# Antibody substitutions against a Trametes cubensis DRBM domain-containing protein

The target is a DRBM domain-containing protein from Trametes cubensis.

Target sequence: MWGYLPQLNQWGGTALNWETERVGGKDHIPIFKAIPVYHGERLEVFAAQGESKKAAKENAAALMAQSGHC

Starting antibody Fv, numbered sequentially along each chain: VH: QVQLVQSGAEVKKPGASVKVSCKASGYTFRAYAISWVRQAPGQGIEWMGWISPDSGKTNYAQKVQGRVTMTTDRSTSTAYMDLRSLRSDDTAVYYCARGHPLAGFFGGNIESMGVWGQGTTVTVSS VL: DVVMTQSPLSLPVTLGQPASISCRSSQSLVNKFGLIFLNWFQQRPGQSPRRLIYKASDRDSGVPDRFSGSGSGTDFTLKISRVEAEDVGFYYCMQSFQEPLTFGGGTKVEIK

Folding the sequences together gives this model.
């Protein structure tokens, strides 16, 4: 498995949600922001951007996963 | 504003117990761990452990393992630290702090500690 | 346990001059993704600690830009570009890489 997003969603269930929004970009090159929301709390420390809503969420999920140690 | 307000100073004798409270406001209580640390007079800062208000899971520093119990009450957004069998070297200022976000299986070992309570002085003397 | 060693223990500085505080860890604080688990705290006289820096170099909200953090691996530095009177107090590094969380011994900053 290459991404963290499916693992985090399965772990979090209904307690973990995502807010996404377009925050920039020109013409047809958009920039999206994703923020994980846990128990209704926006966790802005894990906010991330991407060229699609899915990419932004994948980047935020990676940041959440990478914030722990192995 | 995110705020942690602790209970007042305590004077105890050796062998007694102390229970310090930490009331949280301004954020979603069950979304973050609560960490506890202490600072003896003229000394550095020592981590005591953390508790999840979401699951009740705790992790205690080995030095206090067996003497400490951390609990939370989600209905009042309050965390508690109960230290038993007090000794004179437990004399310290005790702080609660907002710990790591509880989102994600992977983030359980990270402490952010960006918001601190005002501290509770506990003095243990004969 | 990760041992955190600060230097100097005492740092008298002249107002308006730079100050530099060193922190060393007994093992790397960088995970396999390049994230750095080093934090800096300020404790003014009679107050609770306040986080200044997280992830070695990221300033907390409301922290003046005269505070900066740098370093990676086991060697870290907190700098104050121009010391002000309100910067008097103790400064602590802390690792959040693994439990138990451990703090450096502290550096006392005072105006000479």
């Amino acid at each position: 498995m290459w991404g963290y997003l499916p693992q985090l969603n399965q772990w979090g269930g209904t307690a973990l949600n995502w807010e996404t929004e377009r925050v920039g970009g020109k013409d047809h090159i958009p920039i999206f922001k994703a923020i994980p929301v846990y128990h209704g709390e926006r966790l802005e420390v894990f906010a991330a951007q991407g060229e699609s809503k899915k990419a932004a969420k994948e980047n935020a999920a990676a940041l959440m996963a990478q914030s722990g140690h192995c | 504003q995110v705020q942690l307000v602790q209970s007042g100073a305590e004077v105890k004798k050796p062998g007694a117990s102390v229970k310090v409270s930490c009331k949280a406001s301004g954020y979603t209580f069950r979304a973050y761990a609560i960490s506890w640390v202490r600072q003896a007079p003229g000394q550095g800062i020592e981590w005591m452990g953390w508790i999840s208000p979401d699951s009740g899971k705790t992790n205690y520093a080995q030095k206090v393992q067996g003497r400490v119990t951390m609990t939370t009450d989600r209905s009042t957004s309050t965390a508690y630290m109960d230290l038993r069998s007090l000794r004179s070297d437990d004399t310290a200022v005790y702080y609660c702090a907002r710990g790591h976000p509880l989102a994600g299986f992977f983030g359980g070992n990270i402490e952010s500690m960006g918001v601190w309570g005002q501290g509770t002085t506990v003095t243990v003397s004969s | 346990d990760v041992v955190m060693t600060q230097s100097p223990l005492s740092l008298p500085v002249t107002l308006g001059q730079p100050a530099s505080i060193s922190c060393r860890s007994s093992q790397s604080l960088v995970n396999k993704f390049g994230l750095i688990f080093l934090n800096w705290f300020q404790q003014r006289p009679g107050q609770s600690p306040r986080r200044l820096i997280y992830k070695a170099s990221d300033r907390d909200s409301g922290v003046p830009d005269r505070f900066s953090g740098s370093g990676s691996g086991t060697d870290f530095t907190l700098k104050i570009s121009r010391v002000e009177a309100e910067d008097v107090g103790f400064y602590y590094c802390m690792q959040s890489f693994q439990e138990p969380l451990t703090f450096g011994g502290g550096t006392k900053v005072e105006i000479k």

All structures and binding effects described here are computed, not measured.

## Heavy-chain T28K + F106L

Problem: What happens with heavy-chain T28K + F106L, in CDR-H1 and CDR-H3 respectively?

Solution: The candidate is predicted to bind better and becomes the current lead. The starting antibody has no reliable placement on the target. Now heavy-chain Lys28 lies against target His39, Gly40 and Glu41, with a backbone hydrogen bond to Glu41, while heavy-chain Leu106 meets target Ala65. A positive charge may suit the acidic Glu41, but neither substitution can be credited alone.

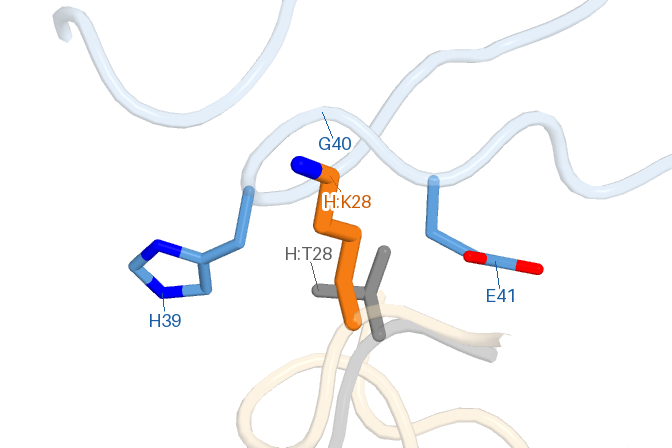
Heavy-chain T28K beside target His39, Gly40 and Glu41, with the old side chain gray, the new one orange and target residues blue. Here and below, any dashes link polar atoms that lie close in one sampled model; a bond that most other predictions lack is treated as absent in the text.

## Heavy-chain K28E + G107L + N109L

Problem: How does heavy-chain K28E + G107L + N109L fare, reversing a CDR-H1 charge and adding leucines to CDR-H3?

Solution: Computed binding goes down sharply, and no dependable complex emerges. In the current lead, heavy-chain Gly107 and Asn109 hydrogen-bond backbone to backbone with target Gly68 and Ser67, respectively. Leucines may distort that pairing, and heavy-chain Glu28 may repel target Glu41. The candidate is dropped.

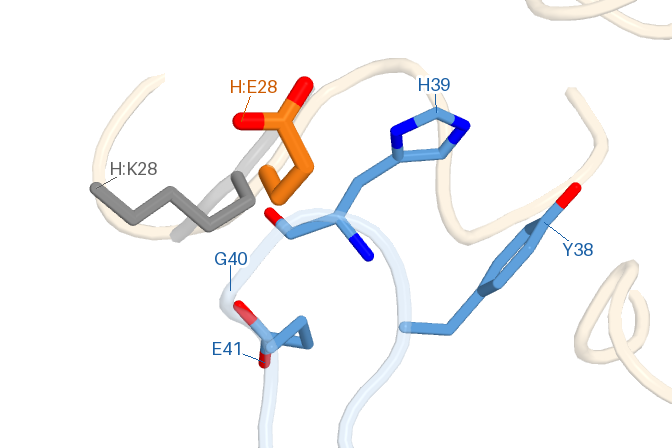
Heavy-chain K28E with target Tyr38, His39, Gly40 and Glu41.

## Heavy-chain K28T and light-chain S96G + E99L

Problem: What follows from heavy-chain K28T together with light-chain S96G + E99L in CDR-L3?

Solution: The predicted effect is negative, so the current lead stays. The antibody's placement becomes uncertain. Beforehand, light-chain Ser96 has no lasting contact and light-chain Glu99 only grazes target His69. Losing heavy-chain Lys28 from the target's His39–Glu41 loop is therefore a plausible cause, although CDR-L3 could also change shape.

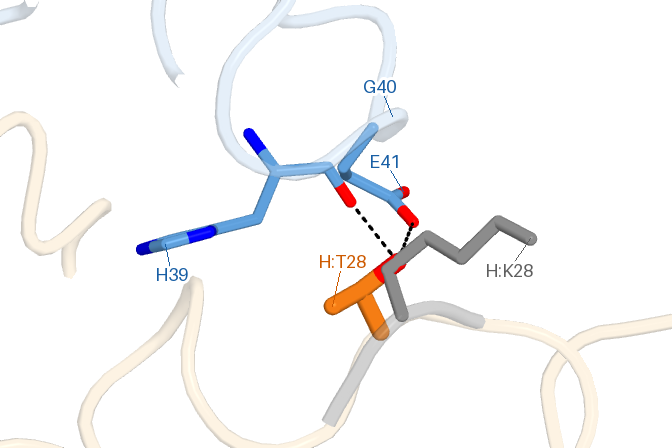
Heavy-chain K28T with target His39, Gly40 and Glu41.

## Heavy-chain L102Y and light-chain N31D

Problem: What do heavy-chain L102Y in CDR-H3 and light-chain N31D in CDR-L1 do?

Solution: The pair is expected to hurt and is discarded, having no credible docked arrangement. In the current lead, heavy-chain Leu102 brushes target Trp11 and Tyr38, and light-chain Asn31 hydrogen-bonds to the backbone of target Gln66. Tyrosine may be too bulky here, while aspartate lacks asparagine's side-chain hydrogen-bond donor.

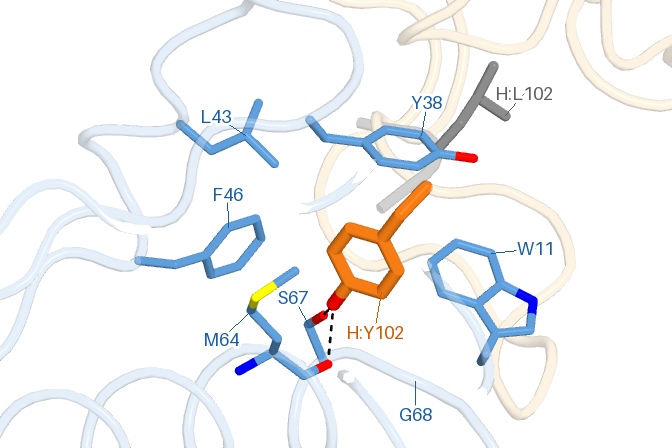
Heavy-chain L102Y among target residues including Trp11, Tyr38, Leu43, Phe46 and Met64.

## Heavy-chain R30L + L102M + E111L

Problem: Which way does heavy-chain R30L + L102M + E111L, spanning CDR-H1 and CDR-H3, move the prediction?

Solution: Computed binding goes up, and all three substitutions are carried forward. Where leucine makes only glancing contact, heavy-chain Met102 nestles among target Leu8, Trp11, Tyr38, Leu43 and Met64. Its flexible, unbranched side chain plausibly fits this hydrophobic patch.

Heavy-chain Leu111 keeps the glutamate's contact with target Val45 and adds Phe46, matching nonpolar surfaces. Heavy-chain Leu30 meets target His39 just as arginine does, while heavy-chain Leu106 loses target Ala65. The individual contributions remain unresolved.

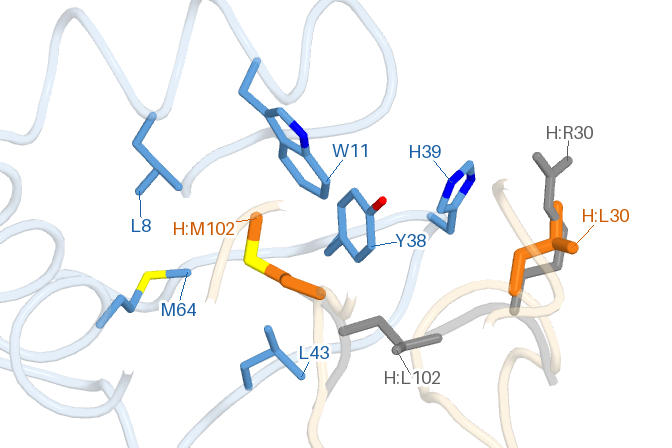
Heavy-chain R30L + L102M with target Leu8, Trp11, Tyr38, His39, Leu43 and Met64.

## Heavy-chain A31F + M102I + G108H

Problem: What about heavy-chain A31F + M102I + G108H, in the same two loops?

Solution: This candidate is predicted to bind far worse and is set aside, with no convincing placement. Rings replace heavy-chain Ala31, which rests on target Glu41, and heavy-chain Gly108, which hydrogen-bonds to the backbone of target His69. Either ring could crowd the interface, and branched isoleucine may not reach into methionine's hydrophobic patch.

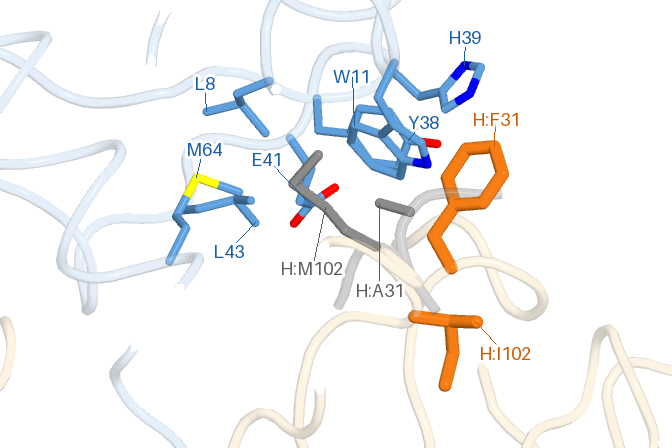
Heavy-chain A31F + M102I with target residues including Trp11, Tyr38, Glu41 and Met64.

## Heavy-chain Y27L + G108D

Problem: What comes of heavy-chain Y27L + G108D, removing a CDR-H1 ring and adding a CDR-H3 charge?

Solution: Computed binding is about unchanged, and the current lead stays. Heavy-chain Asp108 skims target Ser67 through Cys70 without glycine's backbone bond to His69. Target Glu41 loses its faint contact with heavy-chain Tyr27 and its hydrogen bond with heavy-chain Lys28, but gains a bond with heavy-chain Tyr32, which leaves target Leu43. Heavy-chain Leu106 picks up target Phe46, and light-chain Leu35 picks up target Ser67. Gains and losses may cancel.

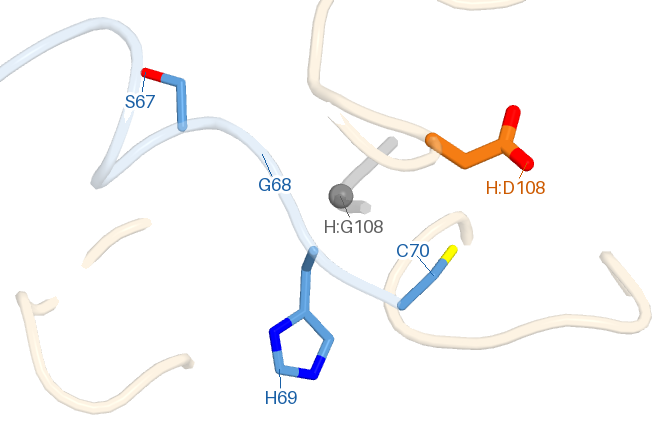
Heavy-chain G108D with target Ser67, Gly68, His69 and Cys70.

## Heavy-chain F105Y and light-chain F33W

Problem: How do two aromatic exchanges fare, heavy-chain F105Y in CDR-H3 and light-chain F33W in CDR-L1?

Solution: The pair is computed to be favorable and joins the current lead. Heavy-chain Tyr105 retains phenylalanine's contacts with target Leu8 and Trp11, adds Ala65 and hydrogen-bonds to Gln7. Light-chain Trp33, like its predecessor, lies against target Gln66. The new hydroxyl offers one explanation, though the larger tryptophan may also contribute.

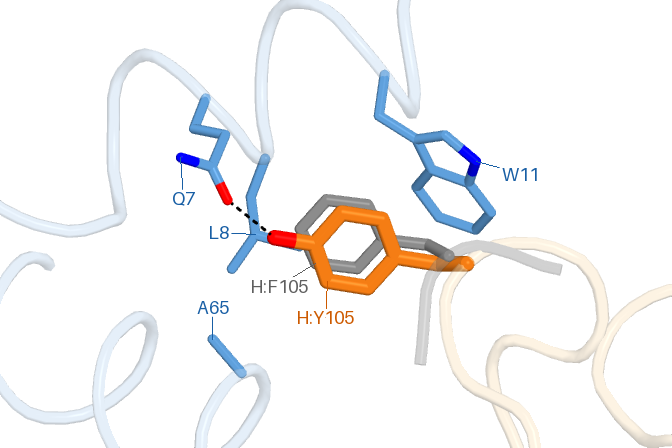
Heavy-chain F105Y with target Gln7, Leu8, Trp11 and Ala65.

## Heavy-chain R98W + M102G

Problem: What is the effect of heavy-chain R98W + M102G, both in CDR-H3?

Solution: The predicted effect is negative, and neither is kept. Heavy-chain Gly102 gives up methionine's contacts with target Trp11, Tyr38 and Met64, probably leaving a gap, and heavy-chain Trp98 loses arginine's light touch on target Glu41. Heavy-chain Leu106 shifts from target Gly68 to Leu8 and Trp11, while heavy-chain Tyr105 and Leu111 lose target Leu8 and Phe46, respectively.

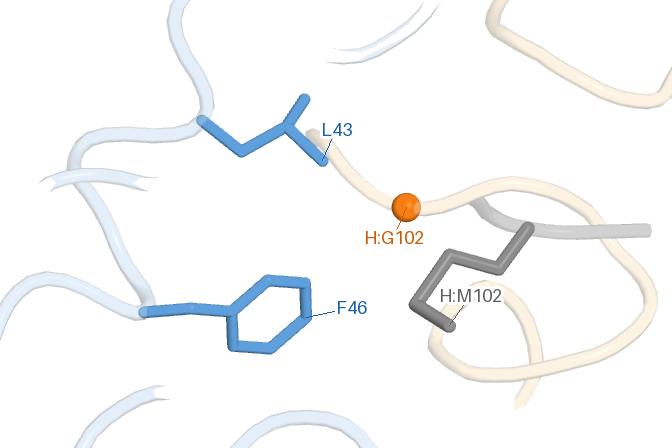
Heavy-chain M102G near target Leu43 and Phe46, with the previous antibody overlaid on the new pose.

## Heavy-chain A103V and light-chain N31S

Problem: Where do heavy-chain A103V in CDR-H3 and light-chain N31S leave the design?

Solution: The predicted effect is roughly neutral, so the current lead stands. Heavy-chain Val103 loses alanine's marginal contact with target Trp11. Light-chain Ser31 lacks asparagine's bond to target Gln66 and only brushes His69. Heavy-chain Tyr32 also leaves target Leu43, but a new hydrogen bond between heavy-chain His100 and target Ser67 may compensate.

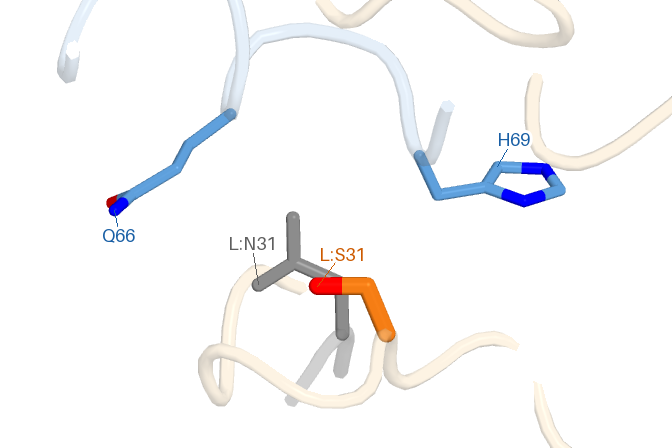
Light-chain N31S with target Gln66 and His69.

## Heavy-chain L30F + G104A + Y105D

Problem: How does the design respond to heavy-chain L30F + G104A + Y105D?

Solution: Computed binding goes down steeply, and the candidate, which cannot be placed reliably, is dropped. Aspartate replaces the heavy-chain Tyr105 ring that covers target Leu8 and Trp11, probably a poor setting for a charge. Added bulk at heavy-chain positions 30 and 104, previously beside target His39 and Trp11 respectively, could also interfere.

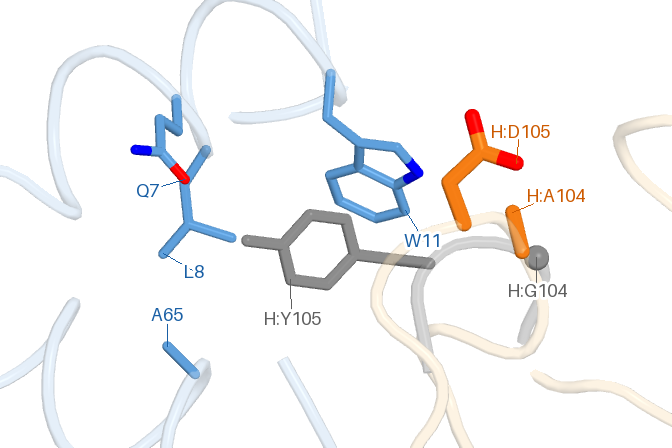
Heavy-chain G104A + Y105D with target Gln7, Leu8, Trp11 and Ala65.

## Heavy-chain Y32F + Y105F + N109D

Problem: What if heavy-chain Y32F + Y105F + N109D removes hydroxyls from CDR-H1 and CDR-H3 and turns an amide into an acid?

Solution: The combination is expected to hurt and is not adopted. Heavy-chain Phe32 keeps target Glu41 but loses Leu43. Heavy-chain Phe105 keeps target Leu8 and Trp11 but loses Ala65 and the Gln7 bond. Heavy-chain Asp109 only grazes target Ser67, where asparagine sits closely. A new contact between light-chain Trp33 and target Tyr4 apparently cannot offset these losses.

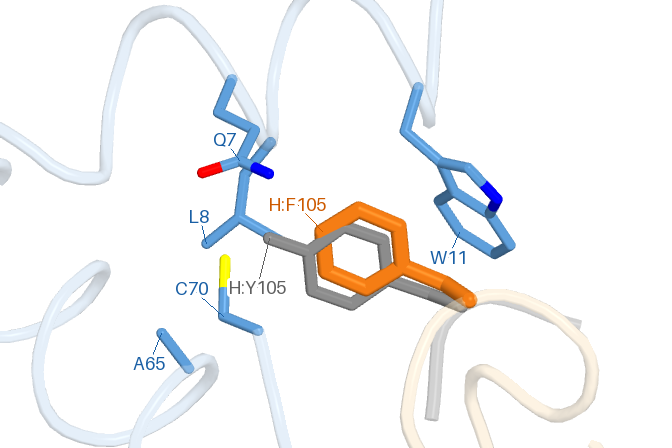
Heavy-chain Y105F with target Gln7, Leu8, Trp11, Ala65 and Cys70.

## Heavy-chain R98W + Y105F

Problem: What happens when two earlier substitutions meet, as heavy-chain R98W + Y105F?

Solution: This pairing is computed to be unfavorable, leaving the current lead in place. Heavy-chain Phe105 again loses target Gln7 and Ala65, and heavy-chain Trp98 loses the faint contact with target Glu41. The pattern suggests that the tyrosine hydroxyl matters, but R98W also appears in an earlier unfavorable candidate and may share responsibility.

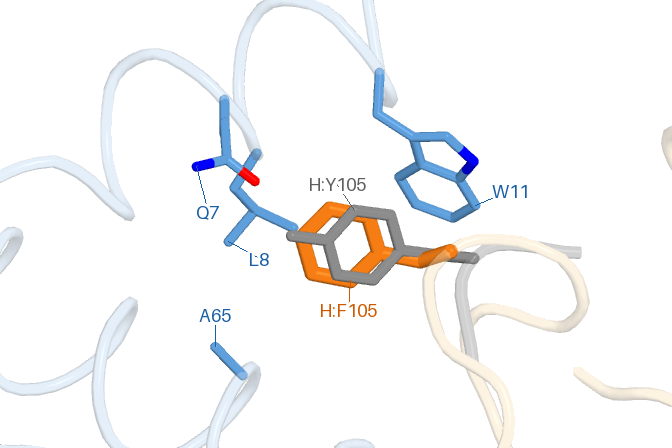
Heavy-chain Y105F with target Gln7, Leu8, Trp11 and Ala65.

## Heavy-chain K28R + Y32H

Problem: What does heavy-chain K28R + Y32H do within CDR-H1?

Solution: The candidate is predicted to bind worse and is left behind. Heavy-chain Arg28 reproduces lysine's contacts with target His39, Gly40 and Glu41, including the backbone bond, and light-chain Trp33 gains target Tyr4. Heavy-chain His32, however, scarcely reaches target Glu41 and Leu43, against which tyrosine rests. The smaller ring is thus the likelier cause.

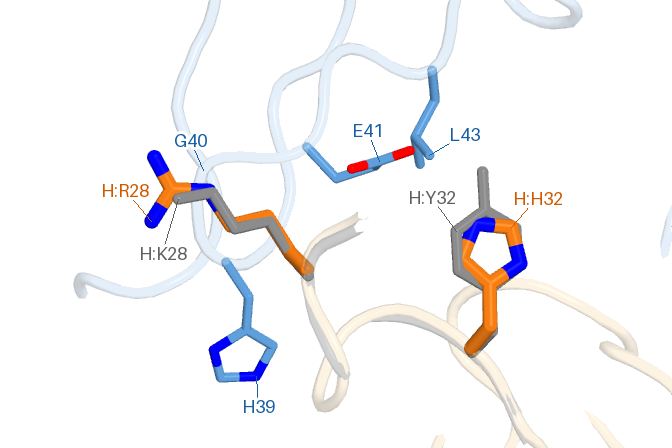
Heavy-chain K28R + Y32H with target His39, Gly40, Glu41 and Leu43.

## Heavy-chain L106G + N109R + L111Y

Problem: What results when heavy-chain L106G + N109R + L111Y redistributes bulk along CDR-H3?

Solution: The predicted effect is positive, and all three are kept. Where asparagine simply rests on target Ser67, heavy-chain Arg109 pairs backbone to backbone with it, and also lies against target Gly68 and hydrogen-bonds to its backbone. Heavy-chain Tyr111 retains leucine's contacts with target Val45 and Phe46.

Heavy-chain Gly106 trades leucine's packing on target Gly68 for a light touch on Gly68 and His69. Meanwhile, heavy-chain Gly108 gains a backbone hydrogen bond to target Ser67, and light-chain Trp33 gains target His69. Glycine's flexibility may let the loop settle, though no single substitution is isolated.

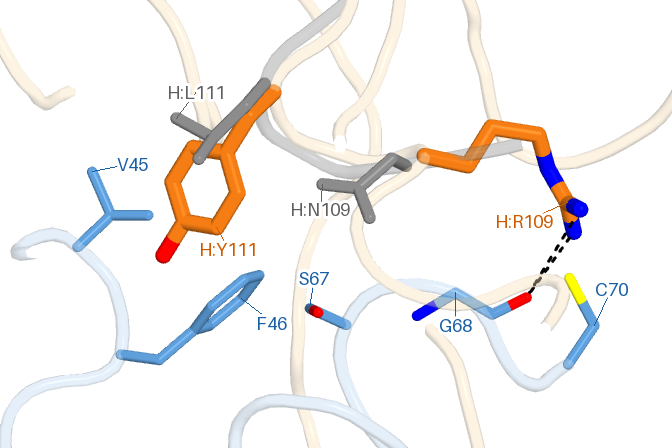
Heavy-chain N109R + L111Y with target Val45, Phe46, Ser67, Gly68 and Cys70.

## What this target wants from a binder

This last candidate is the best overall. It carries heavy-chain T28K + R30L + L102M + F105Y + F106G + N109R + E111Y and light-chain F33W. It is predicted to bind far better than the starting antibody, with moderate confidence in the modelled interface.

Final design: VH: QVQLVQSGAEVKKPGASVKVSCKASGYKFLAYAISWVRQAPGQGIEWMGWISPDSGKTNYAQKVQGRVTMTTDRSTSTAYMDLRSLRSDDTAVYYCARGHPMAGYGGGRIYSMGVWGQGTTVTVSS VL: DVVMTQSPLSLPVTLGQPASISCRSSQSLVNKWGLIFLNWFQQRPGQSPRRLIYKASDRDSGVPDRFSGSGSGTDFTLKISRVEAEDVGFYYCMQSFQEPLTFGGGTKVEIK

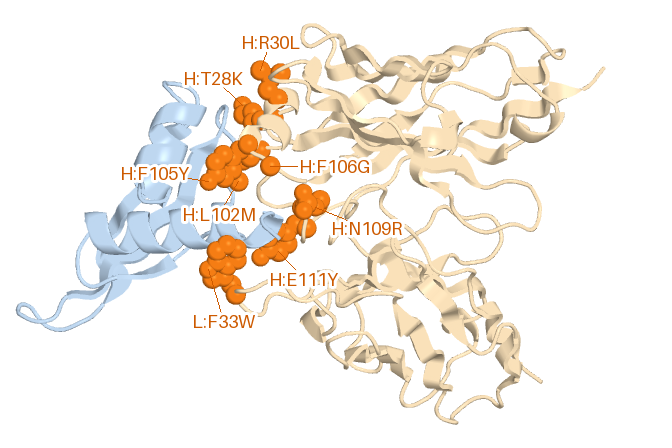
The final complex, with the target pale blue, the antibody pale orange and side chains that differ from the start as orange spheres.

The predictions favor a CDR-H3 that covers the target's hydrophobic surface. Flexible heavy-chain Met102 fits among target Trp11, Tyr38, Leu43, Phe46 and Met64, with heavy-chain Pro101 alongside. Leucine or tyrosine at heavy-chain position 111 covers target Val45 and Phe46. Tyrosine appears preferred at heavy-chain position 105, against target Leu8, Trp11 and Ala65, although its Gln7 bond is not seen in the final model.

Polar contacts complete the site. At the target's His39–Glu41 loop, the predictions favor a long, positive heavy-chain Lys28, a small Ala31 and an aromatic Tyr32, while heavy-chain Asp54 hydrogen-bonds to nearby target Tyr38. At target Gln66 through His69, they favor backbone hydrogen bonds from heavy-chain Gly108, Arg109 and Ile110, supported by light-chain Asn31, Trp33, Leu35 and Phe37.

On the heavy chain, the predictions argue against glutamate or threonine at 28, phenylalanine at 31, replacing Tyr32, tryptophan at 98, glycine, isoleucine or tyrosine at 102, and aspartate or phenylalanine at 105. Each of these warnings is an inference from substitutions made in combination.